# Side-chain replacements in a minibinder for a YkoF domain

The target was a putative thiamin/hydroxymethyl pyrimidine-binding YkoF domain-containing protein from Bacillota.

Target sequence: MAIHLKNYQKKGVNSLLSCEVSLFPLEVVNSDAIINQSLESLKSTGIKHEIGNQSTYLYSESPEQIWNGLQTIYREAAKAGTEFSMVINLSNNT

Starting minibinder: SLSPGEEGERRAARRRMLIGRLIALGFVVQRYLRRLEKAAGDEERRARIKKNMQRVVDFMAQTVREIRE

Here is the predicted structure of the unmutated complex.
Amino acid sequence: MAIHLKNYQKKGVNSLLSCEVSLFPLEVVNSDAIINQSLESLKSTGIKHEIGNQSTYLYSESPEQIWNGLQTIYREAAKAGTEFSMVINLSNNT
Amino acid sequence: SLSPGEEGERRAARRRMLIGRLIALGFVVQRYLRRLEKAAGDEERRARIKKNMQRVVDFMAQTVREIRE
Repeated sequence: MAIHLKNYQKKGVNSLLSCEVSLFPLEVVNSDAIINQSLESLKSTGIKHEIGNQSTYLYSESPEQIWNGLQTIYREAAKAGTEFSMVINLSNNT
Repeated sequence: SLSPGEEGERRAARRRMLIGRLIALGFVVQRYLRRLEKAAGDEERRARIKKNMQRVVDFMAQTVREIRE
């Protein structure tokens, strides 16, 4: 008697996370440079991202990669030693 | 290939995200306004603050348009 085994592979429950981040330097000297250098630093992280006019969007199935991308942006912007606001909107798309 | 229910949920989630963005941008404007107050008499600095603040205001206006769509 042959047993038929169905290979049920439930699609993983990992959701694609999306994160919208905007950087607003409050000390207005070199604001564009601070923003551009911070966004350039994302390339070393390997995170999928899209740079828009007012925001950058980070995408990953891994929350850890999102946090790493955000930390990278923060650390690069903080090198200028001036105050900035960093606006983050993170969704698990549920 | 979203069902009508899934489309409704995705639209609601985006609307919540846009409202959250708008609220956060309001706080950023507050930060710029406080900086502007502290820059009284320094017209070059005030002009730079207003320029950066205008970027935030423009983003807020765009956000309102997206909410209404």

Nothing was measured in a lab: every structure and outcome here is a computed prediction.

## The rim of the interface

The first trial changed Arg34 to Glu in the binder's first helix, and the predicted interface became far more stable. Neither side chain touched the target steadily. Nearby, though, binder Arg31 gained packing against target Glu83 and a hydrogen bond to Ser85, and binder Tyr32 bonded to the backbone of target Phe24. Binder Met17 let go of target Asn89, and binder Arg35 stopped packing on target Glu27. An acidic residue may have eased repulsion within this arginine-rich helix, helping its neighbours settle. This design became the parent, the basis for further replacements.

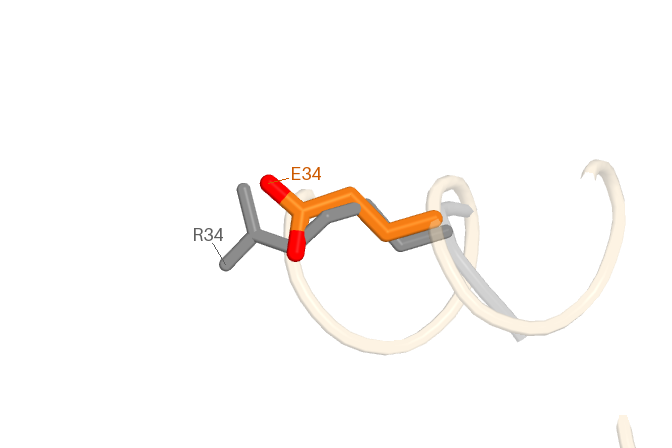
Binder Arg34 to Glu, with no target residue near enough to draw; in close-ups the old side chain is gray, the new one orange and target residues blue. Dashes in these pictures mark polar contacts in a single prediction; some don't hold up in repeat predictions, and the text doesn't count them.

With Phe59 changed to Leu in the second helix, the binder was predicted to engage the target far less tightly than the parent. The ring had rested against target Gln54 and Ser55. Leucine kept Gln54 and added a backbone hydrogen bond to it, but lost Ser55, and the contacts that binder Arg31 and Tyr32 had just gained disappeared. A smaller, branched side chain probably covered this loop less well. The parent stayed.

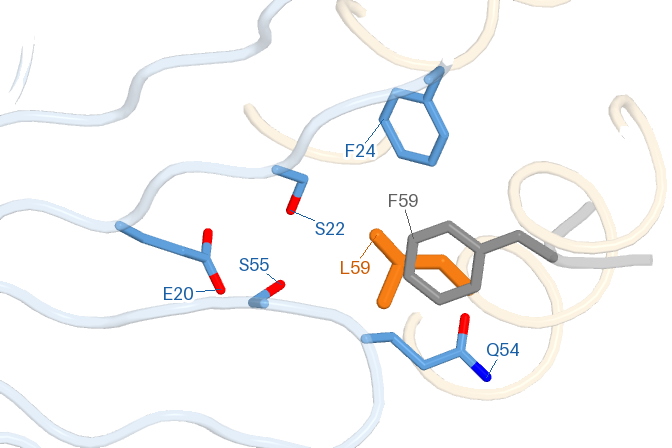
Binder Phe59 to Leu, with target Phe24, Gln54 and Ser55.

## Around the target's Phe24 and acidic loops

Changing Arg35 to Leu together with Arg45 to Ile appeared to lower predicted affinity. In the parent, both arginines formed salt bridges with target Glu27, one from each helix, and Arg35 also paired with target Glu83. Leu35 retained only the packing on target Leu26, while Ile45 just grazed target Val28 and Val29. Removing positive charge beside acidic loops was the likely cost, though this trial could not apportion it. Both replacements were dropped.

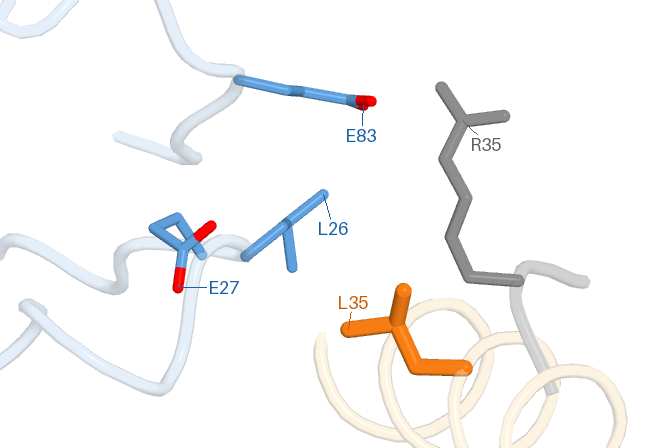
Binder Arg35 to Leu, with target Leu26, Glu27 and Glu83.

For binder Val28 to Ile, in the first helix, the affinity prediction was a decline from the parent. Isoleucine preserved valine's packing on target Phe24 and Ser85 and also reached Val87. However, binder Arg31, a helical turn away, lost its packing on target Glu83 and its hydrogen bond to Ser85. Even one extra carbon may have disturbed a close fit against the target's strands, so valine was kept.

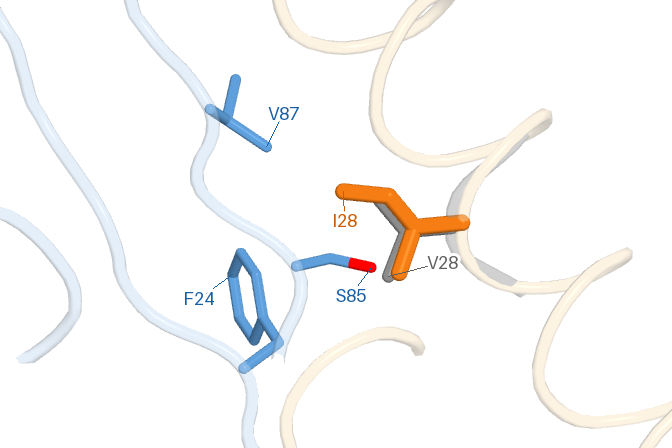
Binder Val28 to Ile, with target Phe24, Ser85 and Val87.

Relative to the parent, binder Val28 to Gly with Arg48 to Tyr seemed to strongly disfavor complex formation in the model. Glycine, which has no side chain and tends to loosen helices, hardly reached target Phe24. In the second helix, Arg48 had hydrogen-bonded to the backbone of target Glu27 and lain against Glu27 and Val29, whereas tyrosine packed only on the target's Val28. Either loss could have mattered, and the pair was discarded.

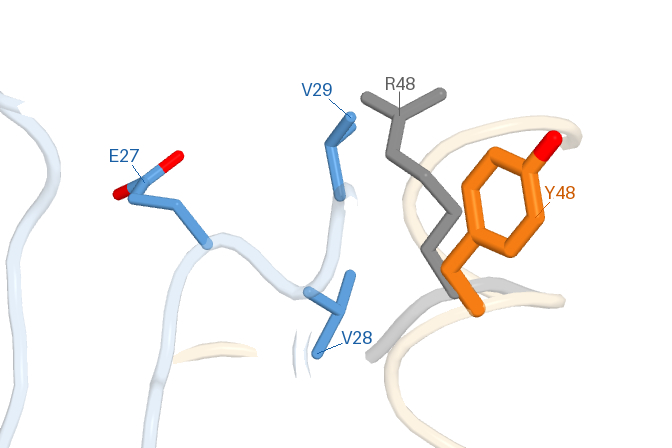
Binder Arg48 to Tyr, with target Glu27, Val28 and Val29.

After binder Val28 to Leu, again with Arg48 to Tyr, the predicted interface was far less stable than the parent's. The binder could not be placed reliably, so its new contacts were unknown. The shared tyrosine was an obvious suspect, but it was never tried alone, and leucine may also have fitted poorly in valine's place on target Phe24. Neither went forward.

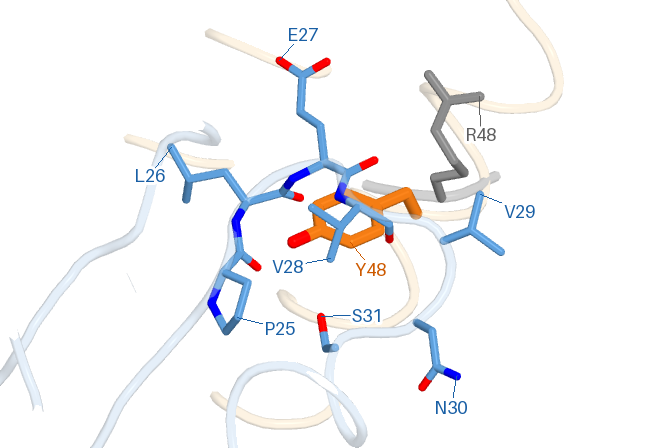
Binder Arg48 to Tyr, laid onto the parent's pose, with the target's stretch from Pro25 to Ser31.

The binder bearing Arg35 to Trp was expected to hold the target less tightly than the parent. Tryptophan packed on target Leu26 and Glu83 and donated a hydrogen bond to Glu83, but the salt bridges to Glu27 and Glu83 were gone. Binder Arg31 also lost its bond to target Ser85. As with leucine here, a neutral side chain seemed a poor substitute for a charge between two glutamates. Arg35 remained.

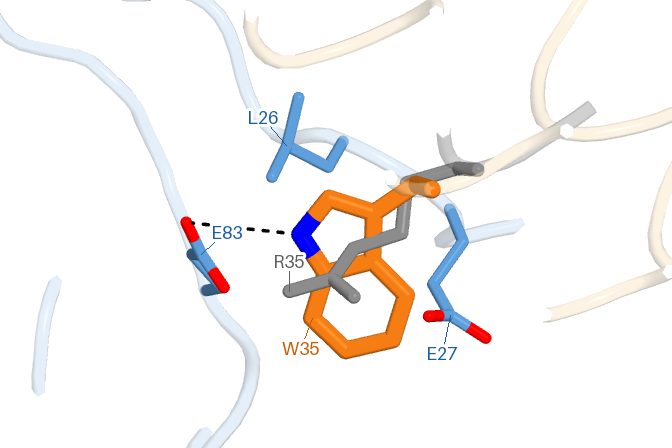
Binder Arg35 to Trp, with target Leu26, Glu27 and Glu83.

Changing Arg45 to Asn on its own left predicted affinity much lower. Arginine had both packed against target Glu27 and formed a salt bridge with it; the short, neutral asparagine merely brushed the target's Val28. Reach and charge both appeared useful here. The contacts did not explain why this setback was larger than that of the double replacement containing Ile45. The parent was retained.

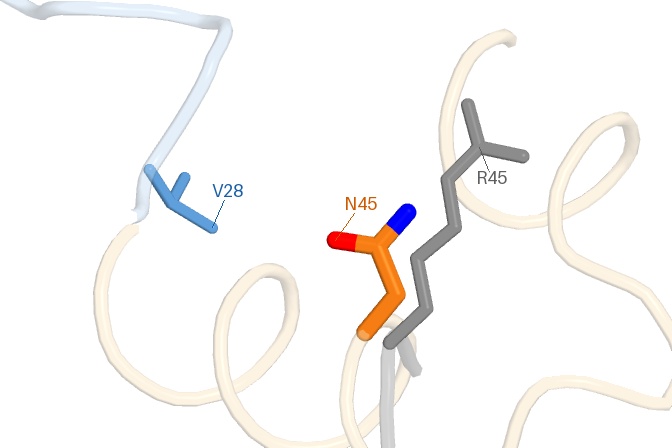
Binder Arg45 to Asn, with the parent laid onto the new pose and target Val28 drawn.

Tyr32 to Ile, in the first helix, brought a predicted decline in affinity. Tyrosine had done two jobs, packing on target Phe24 and Leu26 while hydrogen-bonding to the backbone of Phe24 and Pro25. Isoleucine, shorter and without a hydroxyl, managed only the Leu26 contact. Binder Arg48 gained a salt bridge to target Glu27, apparently too little to compensate, and the replacement was set aside.

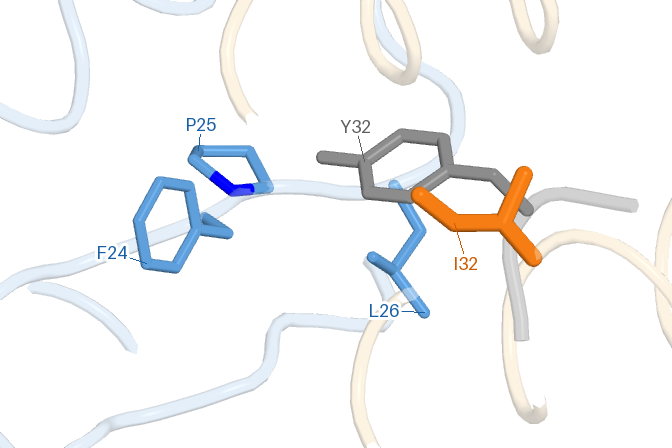
Binder Tyr32 to Ile, with target Phe24, Pro25 and Leu26.

## Polar and nonpolar contacts along both helices

Asn52 to Val with Phe59 to Tyr, both in the second helix, was predicted to disfavor the complex heavily. Asn52 had hydrogen-bonded to the backbone of target Leu26 and Val28 and to Ser31. Valine packed on target Phe24 and Leu26, but its side chain could make no such bonds. Tyr59 stayed against target Gln54 and traded packing on Ser55 for a hydrogen bond. Losing the asparagine's network was a plausible cause, though the tyrosine could not be cleared. Both were dropped.

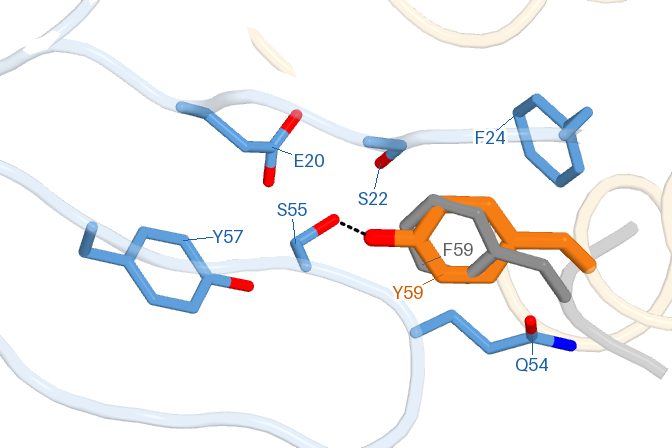
Binder Phe59 to Tyr, with target Phe24, Gln54, Ser55 and Tyr57.

The modelled interface after binder Val28 to Arg and Arg31 to Leu was much less stable. Arg28 hydrogen-bonded to target Ser85 and touched Val87, but abandoned Phe24. Leu31 kept its packing on target Leu26 while giving up the Glu83 salt bridge and the Ser85 bond. Binder Tyr32 also stopped packing on target Phe24. Swapping the charged and nonpolar positions probably mismatched both with the surface opposite, and the parent stood.

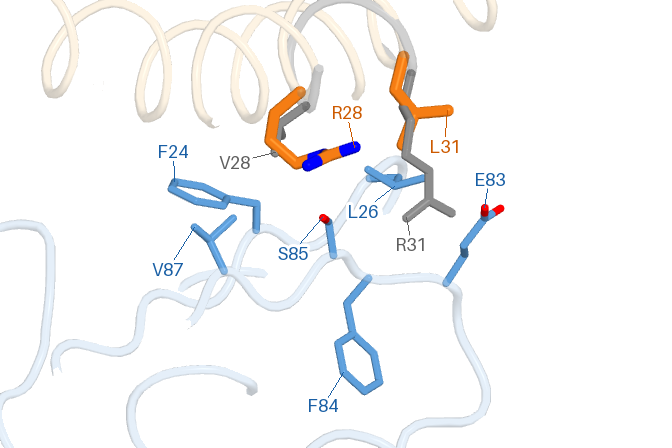
Binder Val28 to Arg and Arg31 to Leu, with target Phe24, Leu26, Glu83, Ser85 and Val87.

Carrying Asn52 to Asp and Phe59 to Leu, the binder was predicted to engage far more weakly than the parent, and no trustworthy pose emerged. Aspartate resembles asparagine in shape, but cannot donate hydrogen bonds from its side chain and would bring negative charge near target Glu27. Still, Leu59 alone had already caused a large predicted drop, so the aspartate's share was unknown. Neither was kept.

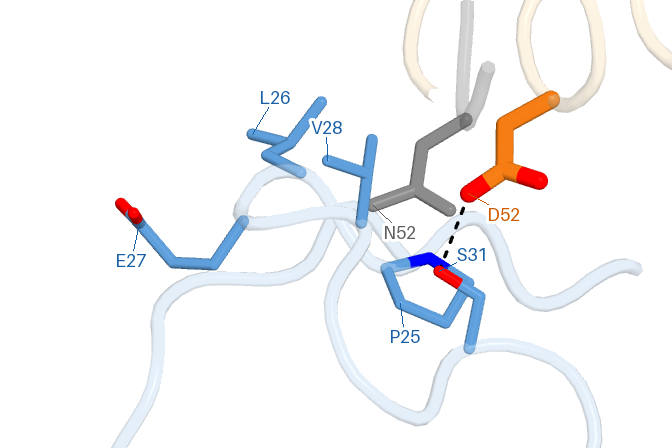
Binder Asn52 to Asp, with target Pro25, Leu26, Glu27, Val28 and Ser31.

Tyr32 to Trp with Ile49 to Phe appeared to leave computed affinity far lower. Tryptophan made no lasting target contact, forfeiting tyrosine's packing and backbone bonds around target Phe24. In the second helix, Phe49 kept isoleucine's contact with target Glu27 and added Leu26. Together with the Ile32 result, this suggested a site suited to tyrosine's shape and hydroxyl, although Phe49 may have contributed. The pair was discarded.

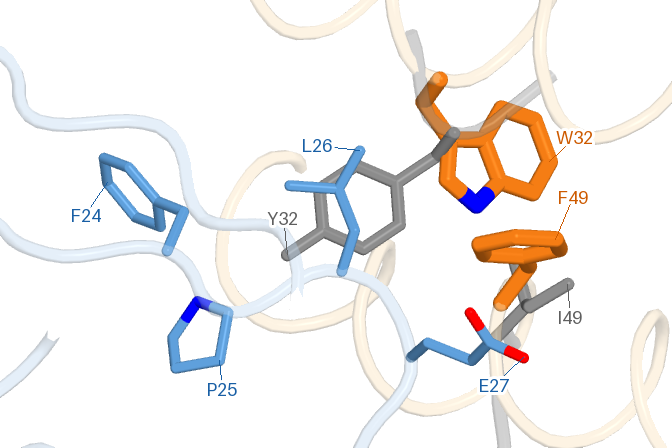
Binder Tyr32 to Trp and Ile49 to Phe, with target Phe24, Pro25, Leu26 and Glu27.

## Across from the target's Glu20 and Gln54

For Arg21 to Gln, earlier in the first helix, the prediction was a steep decline in affinity. Arginine's salt bridge with target Glu20 gave way to a hydrogen bond with Asn89, and binder Arg31 again lost its bond to target Ser85. The charge pair probably anchored this end of the helix in a way that a neutral amide could not. Arg21 stayed.

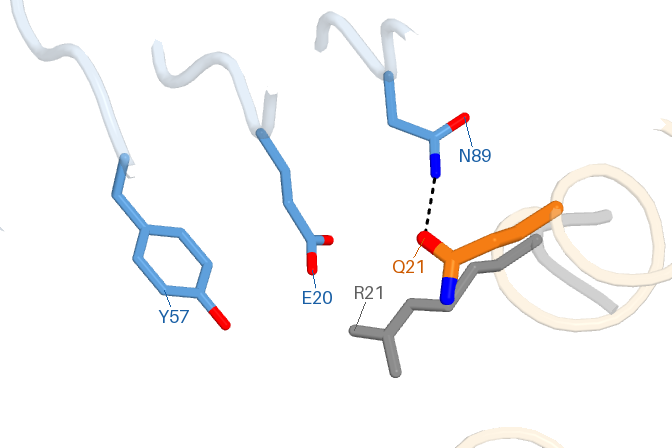
Binder Arg21 to Gln, with target Glu20, Tyr57 and Asn89.

Compared with the parent, Phe59 to Lys was predicted to make complex formation far less favorable. Lysine formed a salt bridge with target Glu20 and a hydrogen bond to Ser55, but lost the ring's packing on Gln54 and Ser55. Every substitute tried here had given up the packing on Ser55, which suggested that it was worth more than the polar contacts gained. Phenylalanine was retained.

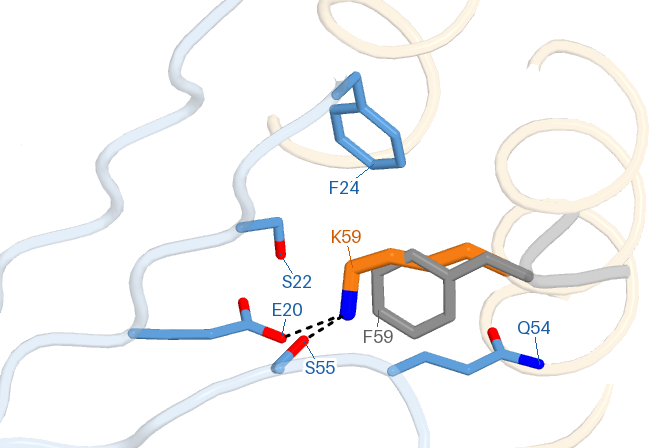
Binder Phe59 to Lys, with target Glu20, Phe24, Gln54 and Ser55.

Val56 to Ala with Gln62 to Asn, both in the second helix, gave a more stable predicted interface. Alanine still packed on target Phe24. Where glutamine had only skimmed target Gln54, the shorter asparagine packed against it and formed a hydrogen bond. Binder Tyr32 gained packing on target Pro25, though it lost its bond to the Phe24 backbone. Smaller side chains may have let the helix sit closer, but neither could be credited separately. Both entered the new parent.

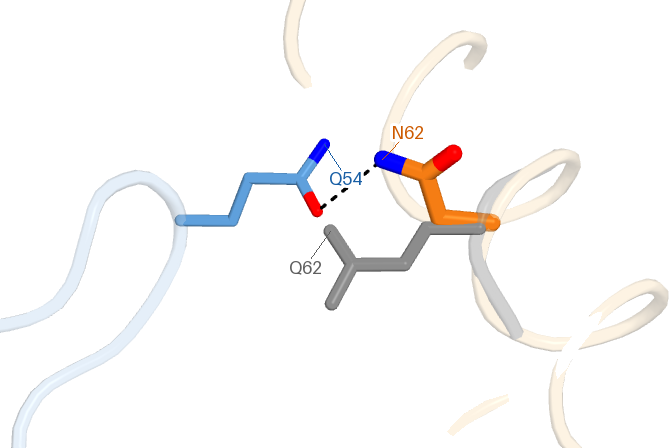
Binder Gln62 to Asn, with target Gln54.

The binder bearing Asp58 to Asn, in the same helix, was predicted to engage the target more tightly than this parent. Both side chains made only glancing contact with target Gln54. Elsewhere, binder Arg48 regained packing on target Glu27, lost in the previous trial, while binder Asn62 stopped packing on Gln54. Removing a negative charge may have suited the target's acidic face, but the contacts offered no clear explanation. This design became the parent.

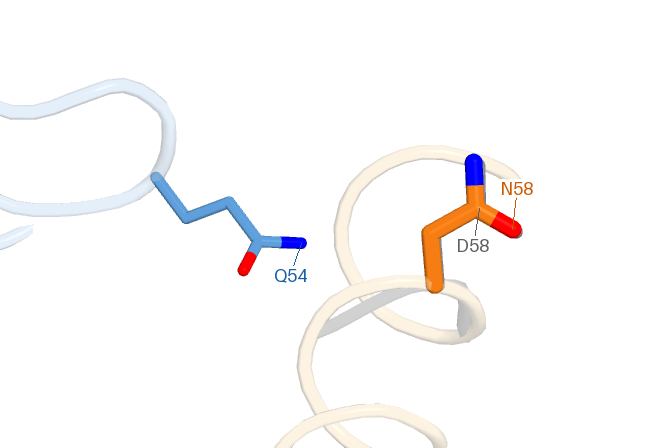
Binder Asp58 to Asn, with target Gln54.

Changing that Asn58 to Tyr seemed to leave predicted affinity lower. The large ring came no nearer to a real contact with target Gln54, and nothing else shifted, so the contacts did not account for the decline. Since tyrosine is also neutral, lack of charge was apparently not all that mattered here. Asn58 was kept.

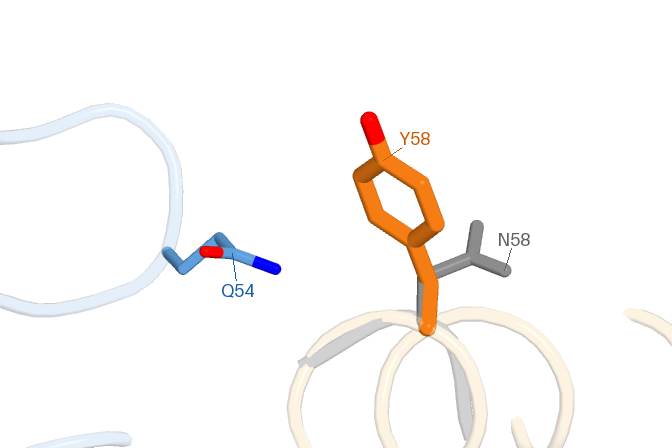
Binder Asn58 to Tyr, with target Gln54.

## What this target wants from a binder

The best design combined Arg34 to Glu, Val56 to Ala, Gln62 to Asn and Asp58 to Asn. Its interface was confidently modelled, and it was predicted to bind far better than the starting design.

Final minibinder: SLSPGEEGERRAARRRMLIGRLIALGFVVQRYLERLEKAAGDEERRARIKKNMQRAVNFMANTVREIRE

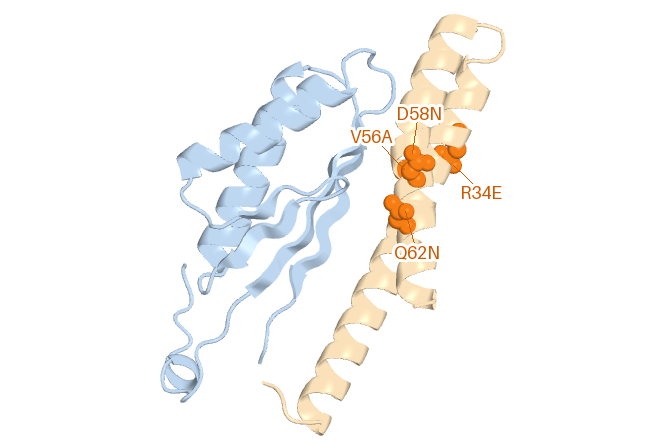
The final complex, with the target pale blue, the binder pale orange and side chains that differ from the start as orange spheres.

The predictions favored a compact nonpolar centre on target Phe24, covered by binder Leu25, Val28, Tyr32 and Ala56, with valine preferred at 28 and binder Phe59 resting on target Gln54 and Ser55. Around it, they favored long, positive side chains: binder Arg21 for target Glu20, Arg31 and Arg35 for Glu83, and Arg35 and Arg45 for Glu27. Binder Tyr32, Arg48, Asn52 and Arg55 supplied hydrogen bonds to the target backbone from Leu23 to Val28, although Arg48 and Asn52 were only changed in pairs, and Leu25 and Arg55 never were.

At the binder's rim, the predictions favored glutamate at 34, asparagine at 58 and, alongside Ala56, asparagine at 62. They argued against neutralizing the salt-bridging arginines, resizing binder Val28 or Tyr32, and trading the packing of Phe59 for polar contacts.